# Redesigning a minibinder against a bacterial rRNA methyltransferase, edit by edit

The target was ribosomal RNA large subunit methyltransferase H, from Bacteria.

Target sequence: MRIEVFWIGKTRLPGVAALTEEYSLRLNRYCEFHGVEARSGRKKGDRASEEENIMVRSENSFRVAMDPAGKQWSSPEFAQFLQRLRDRGQRTISFCIGGADGFSKGFLDRADLLLSLSPLTLPHELARVVLLEQLYRAFTMLANHPYPR

Starting binder, the first reference: GDEELEEAVKELIEELKKRGYDVDPEKLLEALRKAGVPPEILRDLIKAIKEGDVIEILMAYVQITVSFLDAGDKEAQKKAEPFFQAVDDIILNQ

Computed backbone of the complex, before any changes:
Amino acid sequence: MRIEVFWIGKTRLPGVAALTEEYSLRLNRYCEFHGVEARSGRKKGDRASEEENIMVRSENSFRVAMDPAGKQWSSPEFAQFLQRLRDRGQRTISFCIGGADGFSKGFLDRADLLLSLSPLTLPHELARVVLLEQLYRAFTMLANHPYPR
Amino acid sequence: GDEELEEAVKELIEELKKRGYDVDPEKLLEALRKAGVPPEILRDLIKAIKEGDVIEILMAYVQITVSFLDAGDKEAQKKAEPFFQAVDDIILNQ
């Protein structure tokens, strides 16, 4: 199973960059993992172009948009979600993280699932770290592996 | 145990107050207890804040966030909002 995480905007926090790399390495032990910055064409911060970039690249995926109004799951429920998609032969799951202003309604309406990882609106770089940790935790649970601290 | 959590909350509130954040200790303690947050994670957070270790702040922050998600107690989540906002600010101003 292939897991993609798309995020809009450059990584500004060195700690987020470091943790993104670390979780990417850990996740590749369990799945084919790809983290991708969705770049706008020629204009920085052009949300419509960035969203279209994600839409084109995730065309054949189960698309999960991260949104504060999305479903809120415990770690076991999130793991079961991934297991169900894997069991039905879903090849690619694409998690999409918007920029500072979130996603347009048009983008959210086209997602297969809206997911929330906190009751609070998280800054987008922090949401990435939470998502990556939750993905790693879910795969360790599905493999019956201890979660390292 | 519970006494360890209470002591950690007291220390955290002092550290947050030094930085200009006013978080209700009774509401936070109740929220952390309901979320099952281990006192050691809270102490890791306090140490990381004092040292300015952004990676360790992020790691503790994520673990605390996950504890609240796993517990699924929305009232506890709401009581902890000022705490989460304070840590967000600390991270973003690094």
């Amino acid at each position: 199973m292939r897991i993609e995480v798309f995020w809009i905007g450059k990584t500004r926090l060195p700690g987020v960059a470091a943790l993104t790399e670390e979780y990417s390495l850990r996740l590749n032990r369990y799945c084919e993992f790809h983290g991708v910055e969705a770049r706008s064409g020629r204009k920085k911060g052009d949300r419509a172009s960035e969203e279209e970039n994600i839409m084109v690249r995730s065309e054949n995926s189960f698309r999960v948009a991260m949104d504060p109004a999305g479903k809120q799951w415990s770690s076991p429920e999130f793991a079961q979600f991934l297991q169900r998609l894997r069991d039905r032969g879903q090849r690619t799951i694409s998690f999409c993280i918007g920029g500072a202003d979130g996603f347009s309604k048009g983008f959210l309406d086209r997602a297969d699932l809206l997911l929330s990882l906190s009751p609070l609106t998280l800054p987008h770089e922090l949401a990435r770290v939470v998502l990556l940790e939750q993905l790693y935790r879910a795969f360790t649970m599905l493999a019956n592996h201890p979660y390292p601290r | 145990g519970d006494e360890e959590l209470e002591e950690a909350v007291k220390e955290l509130i002092e550290e947050l107050k030094k930085r200009g954040y006013d978080v209700d200790p009774e509401k936070l303690l109740e929220a952390l207890r309901k979320a099952g947050v281990p006192p050691e994670i809270l102490r890791d957070l306090i140490k990381a804040i004092k040292e300015g270790d952004v990676i360790e702040i992020l790691m503790a922050y994520v673990q605390i966030t996950v504890s609240f998600l796993d517990a699924g107690d929305k009232e506890a989540q709401k009581k902890a909002e000022p705490f989460f906002q304070a840590v967000d600010d600390i991270i973003l101003n690094q």

Every structure and every effect on binding discussed here was computed, not measured in a laboratory.

## 1. L92N

The first design carried one edit, L92N, in helix 5 of the binder. It was predicted to bind worse than the starting binder, which therefore stayed the reference.

In the reference, the binder's L92 packed against P123 of the target. With asparagine there, the model no longer placed the side chain reliably, so no replacement contact could be read. A likely reason is polarity: leucine's greasy side chain suits a proline surface, while asparagine's amide gains little from it.

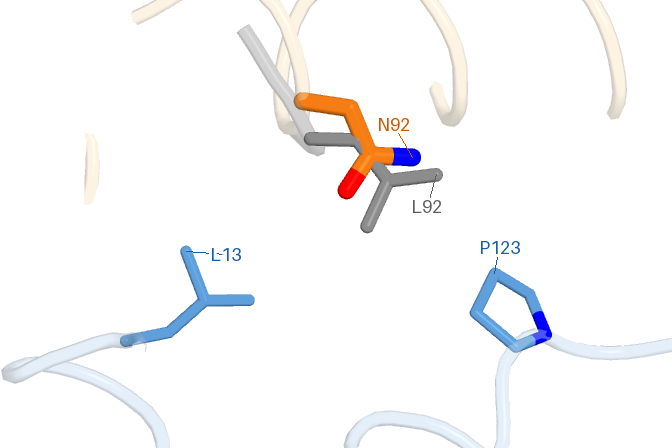
Close-up of L92N, with the old side chain in gray, the new one in orange and target residues L13 and P123 in blue. Dashes in these pictures mark polar contacts in a single prediction; a bond that most other predictions lack is treated as absent in the text.

## 2. D88A

Next came D88A, one helical turn before L92 in helix 5. This edit was predicted to be harmless: the design scored level with the reference, and the starting binder was kept.

D88 had rested against the target's P123 and L126. The shorter A88 still touched P123 but no longer reached L126, and elsewhere the binder's V66 lost its contact with the target's Q134. Neither loss moved the prediction noticeably. The inference is that the acid's charge did little here, since its neighbors on the target were both nonpolar.

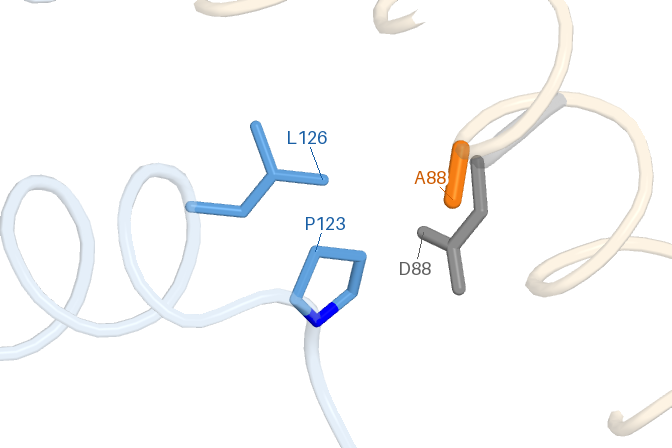
Close-up of D88A, with target residues P123 and L126.

## 3. I55L

The third design swapped one greasy residue for its isomer, I55L, in helix 4. Predicted affinity stayed about where it was, and the reference did not change.

I55 had made only light contact with the target's G15, A18 and L19. L55 settled more firmly against L19, but two contacts disappeared elsewhere: V62 with the target's V130, and V66 with its Q134. An even result is plausible, because the two side chains match in size and greasiness and differ only in shape.

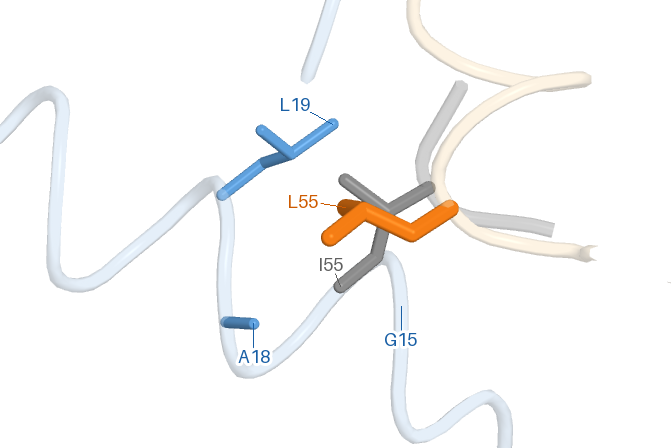
Close-up of I55L, with target residues G15, A18 and L19.

## 4. D70K and L92F

Two edits arrived together here, D70K in helix 4 and L92F in helix 5. The pair scored below the reference, so the starting binder remained in place.

D70 had hydrogen-bonded to the target's S75, both to its side chain and to its backbone, while L92 had packed on P123. Neither K70 nor F92 was positioned with any confidence. Lysine reverses the charge at position 70, which could plausibly have cost the contacts with S75. Because the edits were made together, though, this design could not say how much of the drop belonged to each.

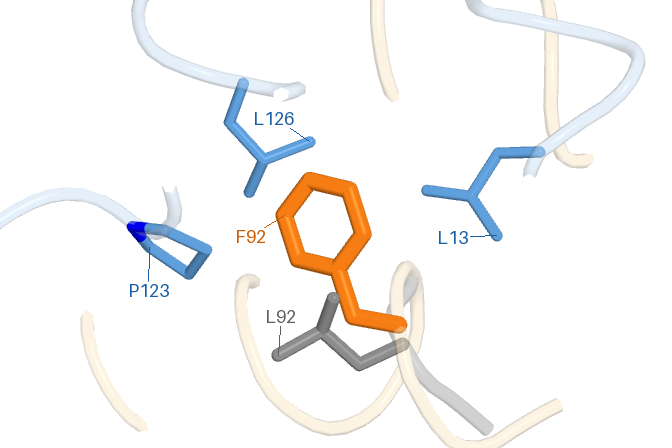
Close-up of L92F, laid onto the earlier design's pose, with target residues L13, P123 and L126.

## 5. V66E and Q77F

Another pair followed: V66E in helix 4 and Q77F in helix 5. Together they were predicted to be harmful, and the reference was left as it was.

The binder's V66 had sat against the target's Q134. Q77 had hydrogen-bonded to Q72 and packed on P119, both on the target. After the edits, neither new side chain had a dependable position. One possible factor was the target's E133, next to Q134 in sequence, since a glutamate at position 66 would bring a second negative charge into that area. Phenylalanine, for its part, could not replace the hydrogen bond of Q77. The two effects could not be separated.

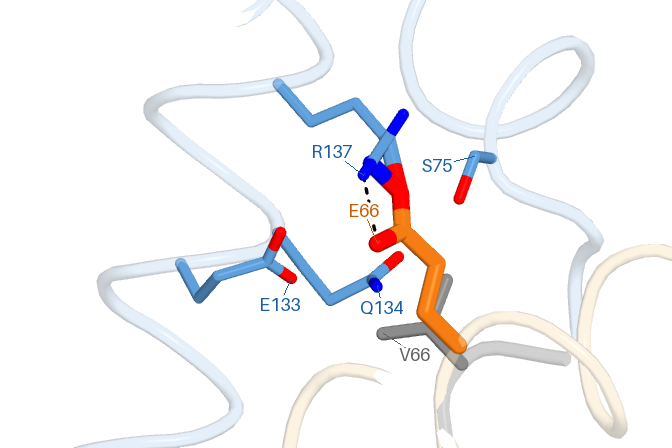
Close-up of V66E, with target residues S75, E133, Q134 and R137.

## 6. L69Y

L69Y put an aromatic ring near the end of helix 4. The design was predicted to bind worse, and the starting binder was retained.

L69 had nestled against the target's Q72 and L117. The model could not settle on a position for Y69, so the old contacts had no clear successor. Size offers a reasonable explanation: tyrosine is considerably bulkier than leucine, and this spot may have had little room for it.

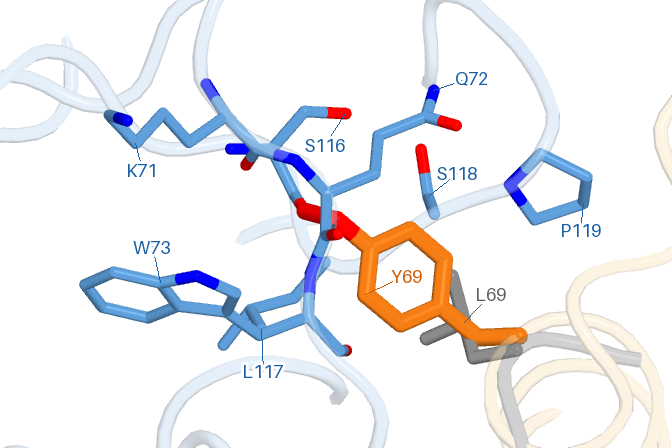
Close-up of L69Y, with target residues K71, Q72, W73, S116, L117, S118 and P119.

## 7. V54Q

This design replaced a greasy residue with a polar one, V54Q, toward the start of helix 4. Predicted affinity rose by a large margin, and the V54Q design became the new reference.

V54 had no lasting contact with the target. Q54 packed against the target's L13 and G15, and its side chain hydrogen-bonded to the backbone of G15. Nearby, the binder's I55 now packed on A18 and L19, which it had only grazed before. The simplest inference is that a longer, polar side chain could reach and bond where valine could not.

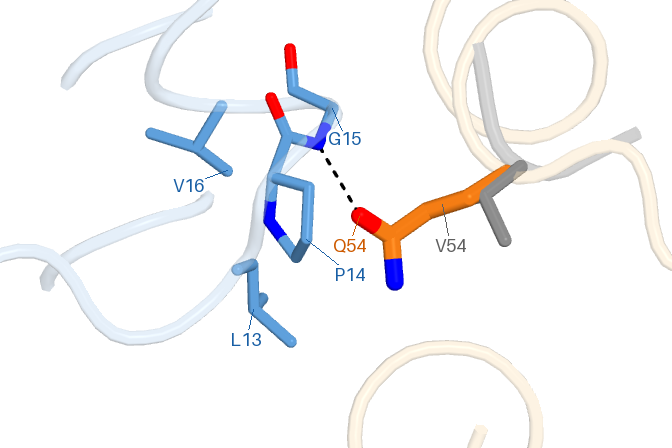
Close-up of V54Q, with target residues L13, P14, G15 and V16.

## 8. D70S

Position 70 came up again, this time alone, as D70S. Measured against the V54Q reference, the edit was predicted to be strongly damaging, and it was not carried forward.

D70 still made its hydrogen bonds to the side chain and backbone of the target's S75. S70 had no trustworthy placement. Serine can hydrogen-bond too, but it is shorter and carries no charge, so aspartate's negative charge may have mattered here. That reading also fits the earlier lysine, which was likewise not acidic.

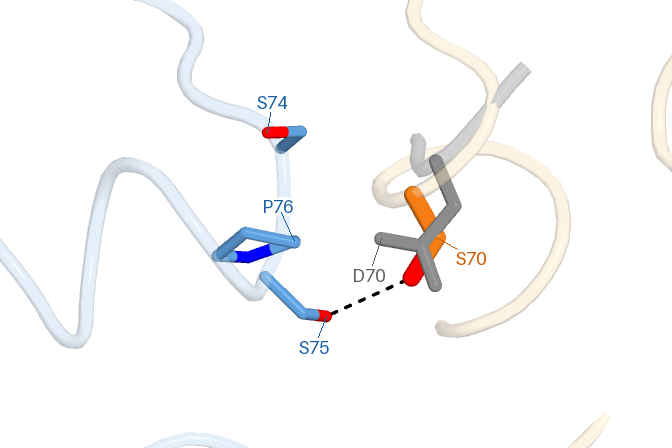
Close-up of D70S, with target residues S74, S75 and P76.

## 9. E56R

E56R reversed a charge in helix 4. It was predicted to be tolerated, with a score close to the reference, which remained the V54Q design.

In that reference, the binder's E56 formed a salt bridge with the target's R149. R56 made no lasting contact with the target at all. Losing a salt bridge might be expected to hurt, yet the prediction hardly moved. Perhaps this one contributed little to begin with; the contacts alone do not settle the matter.

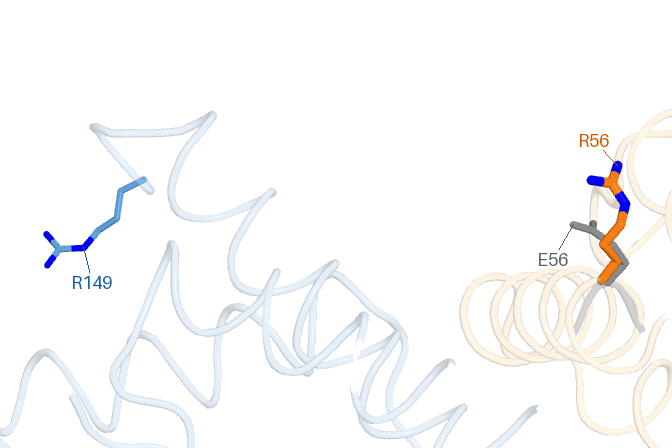
Close-up of E56R, with target residue R149.

## 10. I55W

At position 55, I55W tested a much larger side chain than the earlier leucine. The design scored far below the reference, and the V54Q design stayed in place.

I55 had been packing on the target's A18 and L19. W55 could not be placed with confidence. Bulk is the likely culprit: leucine, the same size as isoleucine, had been harmless here against the starting binder, whereas tryptophan is far larger.

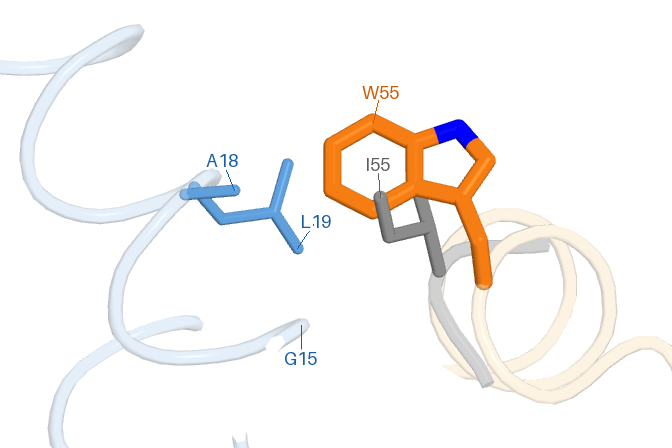
Close-up of I55W, with target residues G15, A18 and L19.

## 11. Y61G

Y61G stripped a whole aromatic side chain from the middle of helix 4. Predicted affinity decreased, and the reference did not change.

Y61 had packed on L122 and L126 of the target. G61, with no side chain to offer, kept no steady contact, and I55 also lost its hold on A18. The drop fits the loss of a large ring that had covered two leucines.

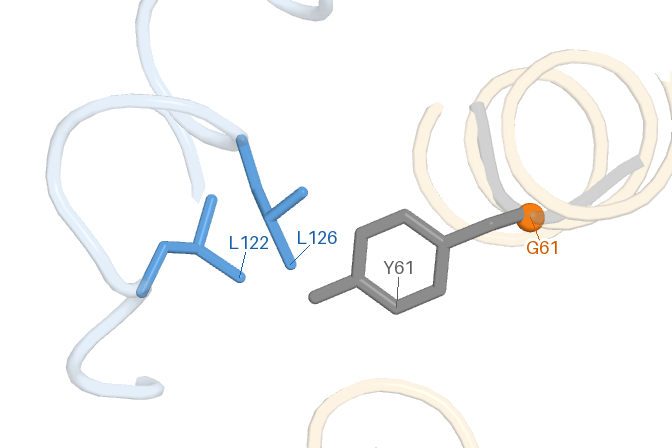
Close-up of Y61G, with target residues L122 and L126.

## 12. V66G and L69I

Two neighboring helix 4 positions changed at once, V66G and L69I. The pair was predicted to be advantageous, and this design took over as the reference.

V66 had packed on the target's Q134 and R137; G66 left only faint contact there. L69 had touched Q72, L117 and S118. I69 instead packed on S74, L117 and Q134, and its backbone hydrogen-bonded to the backbone of S75. Elsewhere, I41 gained R149, L58 gained V129 and V62 gained Y23, while Q54 lost its contacts with G15 and I55 lost L19. Smaller bulk at position 66 may have let the helix sit differently, but the credit belongs to the pair.

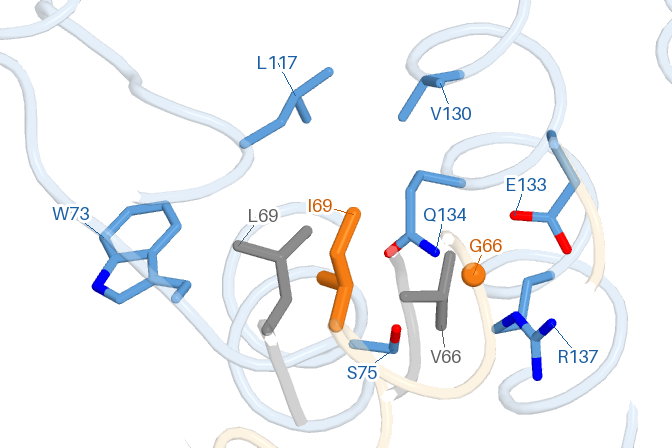
Close-up of L69I and V66G, with target residues W73, S75, L117, V130, E133, Q134 and R137.

## 13. E40Y and I69Y

This design joined E40Y, in helix 3, with I69Y, in helix 4. The combination was predicted to bind far worse, so the reference stayed put.

E40 had formed a salt bridge with the target's R149; Y40 merely packed against that arginine. Y69 kept the backbone hydrogen bond with S75 and lay against L117, S118 and Q134. Around them, I41 and Q63 both lost R149, and T65 lost V130, though V62 gained V130. Trading a charge for a neutral ring beside an arginine could have hurt, as could tyrosine's bulk at position 69. The shares remain unknown.

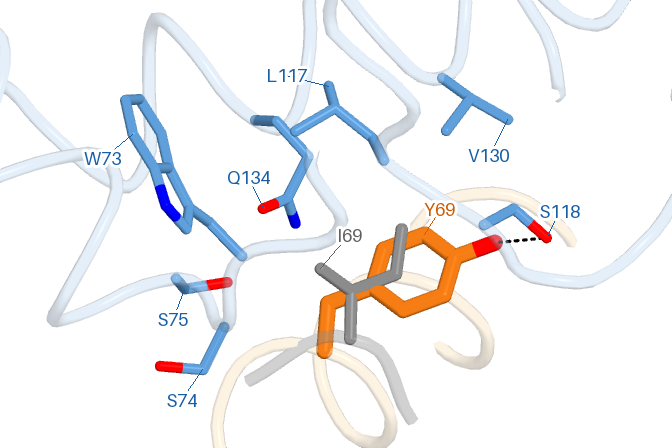
Close-up of I69Y, with target residues W73, S74, S75, L117, S118, V130 and Q134.

## 14. G66D

G66D returned an acidic side chain to position 66. It was predicted to be severely harmful, and the reference kept its glycine.

On paper, D66 gained a good deal: a hydrogen bond to the target's Q134 and a salt bridge with its R137, where G66 had made only slight contact. But it also brought its negative charge close to that of E133. I41 lost R149, L58 lost V129 and V62 lost Y23, although Q54 regained G15. Repulsion from E133 is a plausible cause, and it would suit the earlier glutamate as well, but the new contacts by themselves would not have foretold so large a drop.

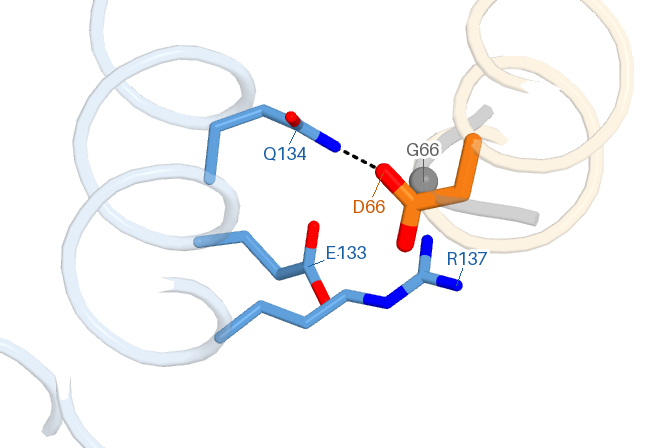
Close-up of G66D, with target residues E133, Q134 and R137.

## 15. M59R

M59R placed a positive charge in helix 4. The design scored above the reference and replaced it.

M59 had packed on the target's L19. R59 kept that contact and added a salt bridge with E22, despite lying near the like-charged R26. V62 also gained V130, while L58 lost V129 and D88 lost L126. The likely benefit was a charge partner for E22 at no cost to the greasy contact.

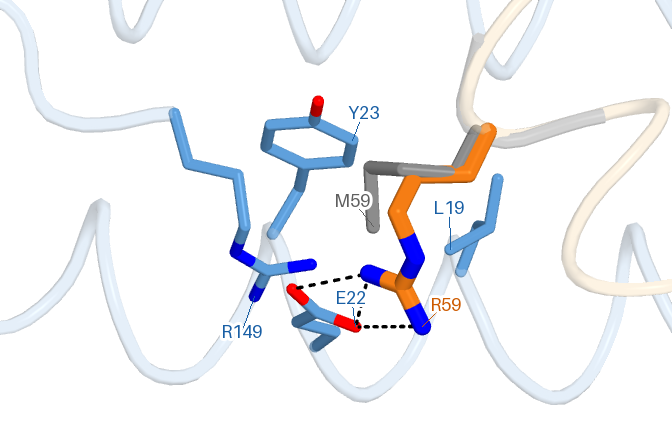
Close-up of M59R, with target residues L19, E22, Y23 and R149.

## Where the edits led

The M59R design was the overall best, predicted to bind far better than the starting binder. It carried four edits: V54Q, M59R, V66G and L69I.

Final binder: GDEELEEAVKELIEELKKRGYDVDPEKLLEALRKAGVPPEILRDLIKAIKEGDQIEILRAYVQITGSFIDAGDKEAQKKAEPFFQAVDDIILNQ

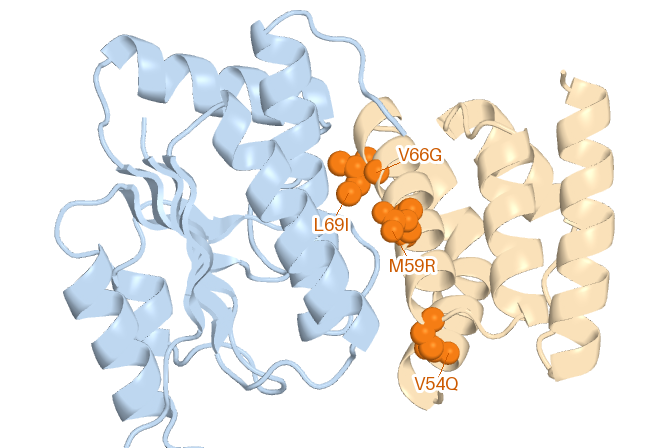
The whole final complex, with the target in pale blue, the binder in pale orange and the side chains that differ from the start as orange spheres.

## What this target wants from a binder

The predictions favored a binder whose helix 4 carries most of the interface, with helix 5 alongside.

Near the target's G15, A18 and L19, they favored a mid-sized greasy residue at 55 and disfavored tryptophan. Glutamine at 54 brought a large predicted gain, though its contacts with G15 did not last through later designs, so their role is uncertain. At 59, arginine could touch L19 and pair with E22.

Farther along, Y61 was worth keeping for its contact with L126. Position 66 favored no added acid near E133: aspartate fell sharply alone, and glutamate fell alongside another edit. Glycine there was favored only together with isoleucine at 69. Position 69 itself suited a branched greasy side chain, and tyrosine did poorly both times. D70, beside S75, was best left acidic.

On helix 5, a greasy residue at 92 suited P123, and asparagine did not; phenylalanine was tried only alongside D70K, so it remains unresolved. Positions 56 and 88 appeared forgiving in the single edits tried.

The broader lesson is to match size and charge to the immediate surroundings, and not to count contacts alone: D66 gained a salt bridge and was still predicted to be much worse.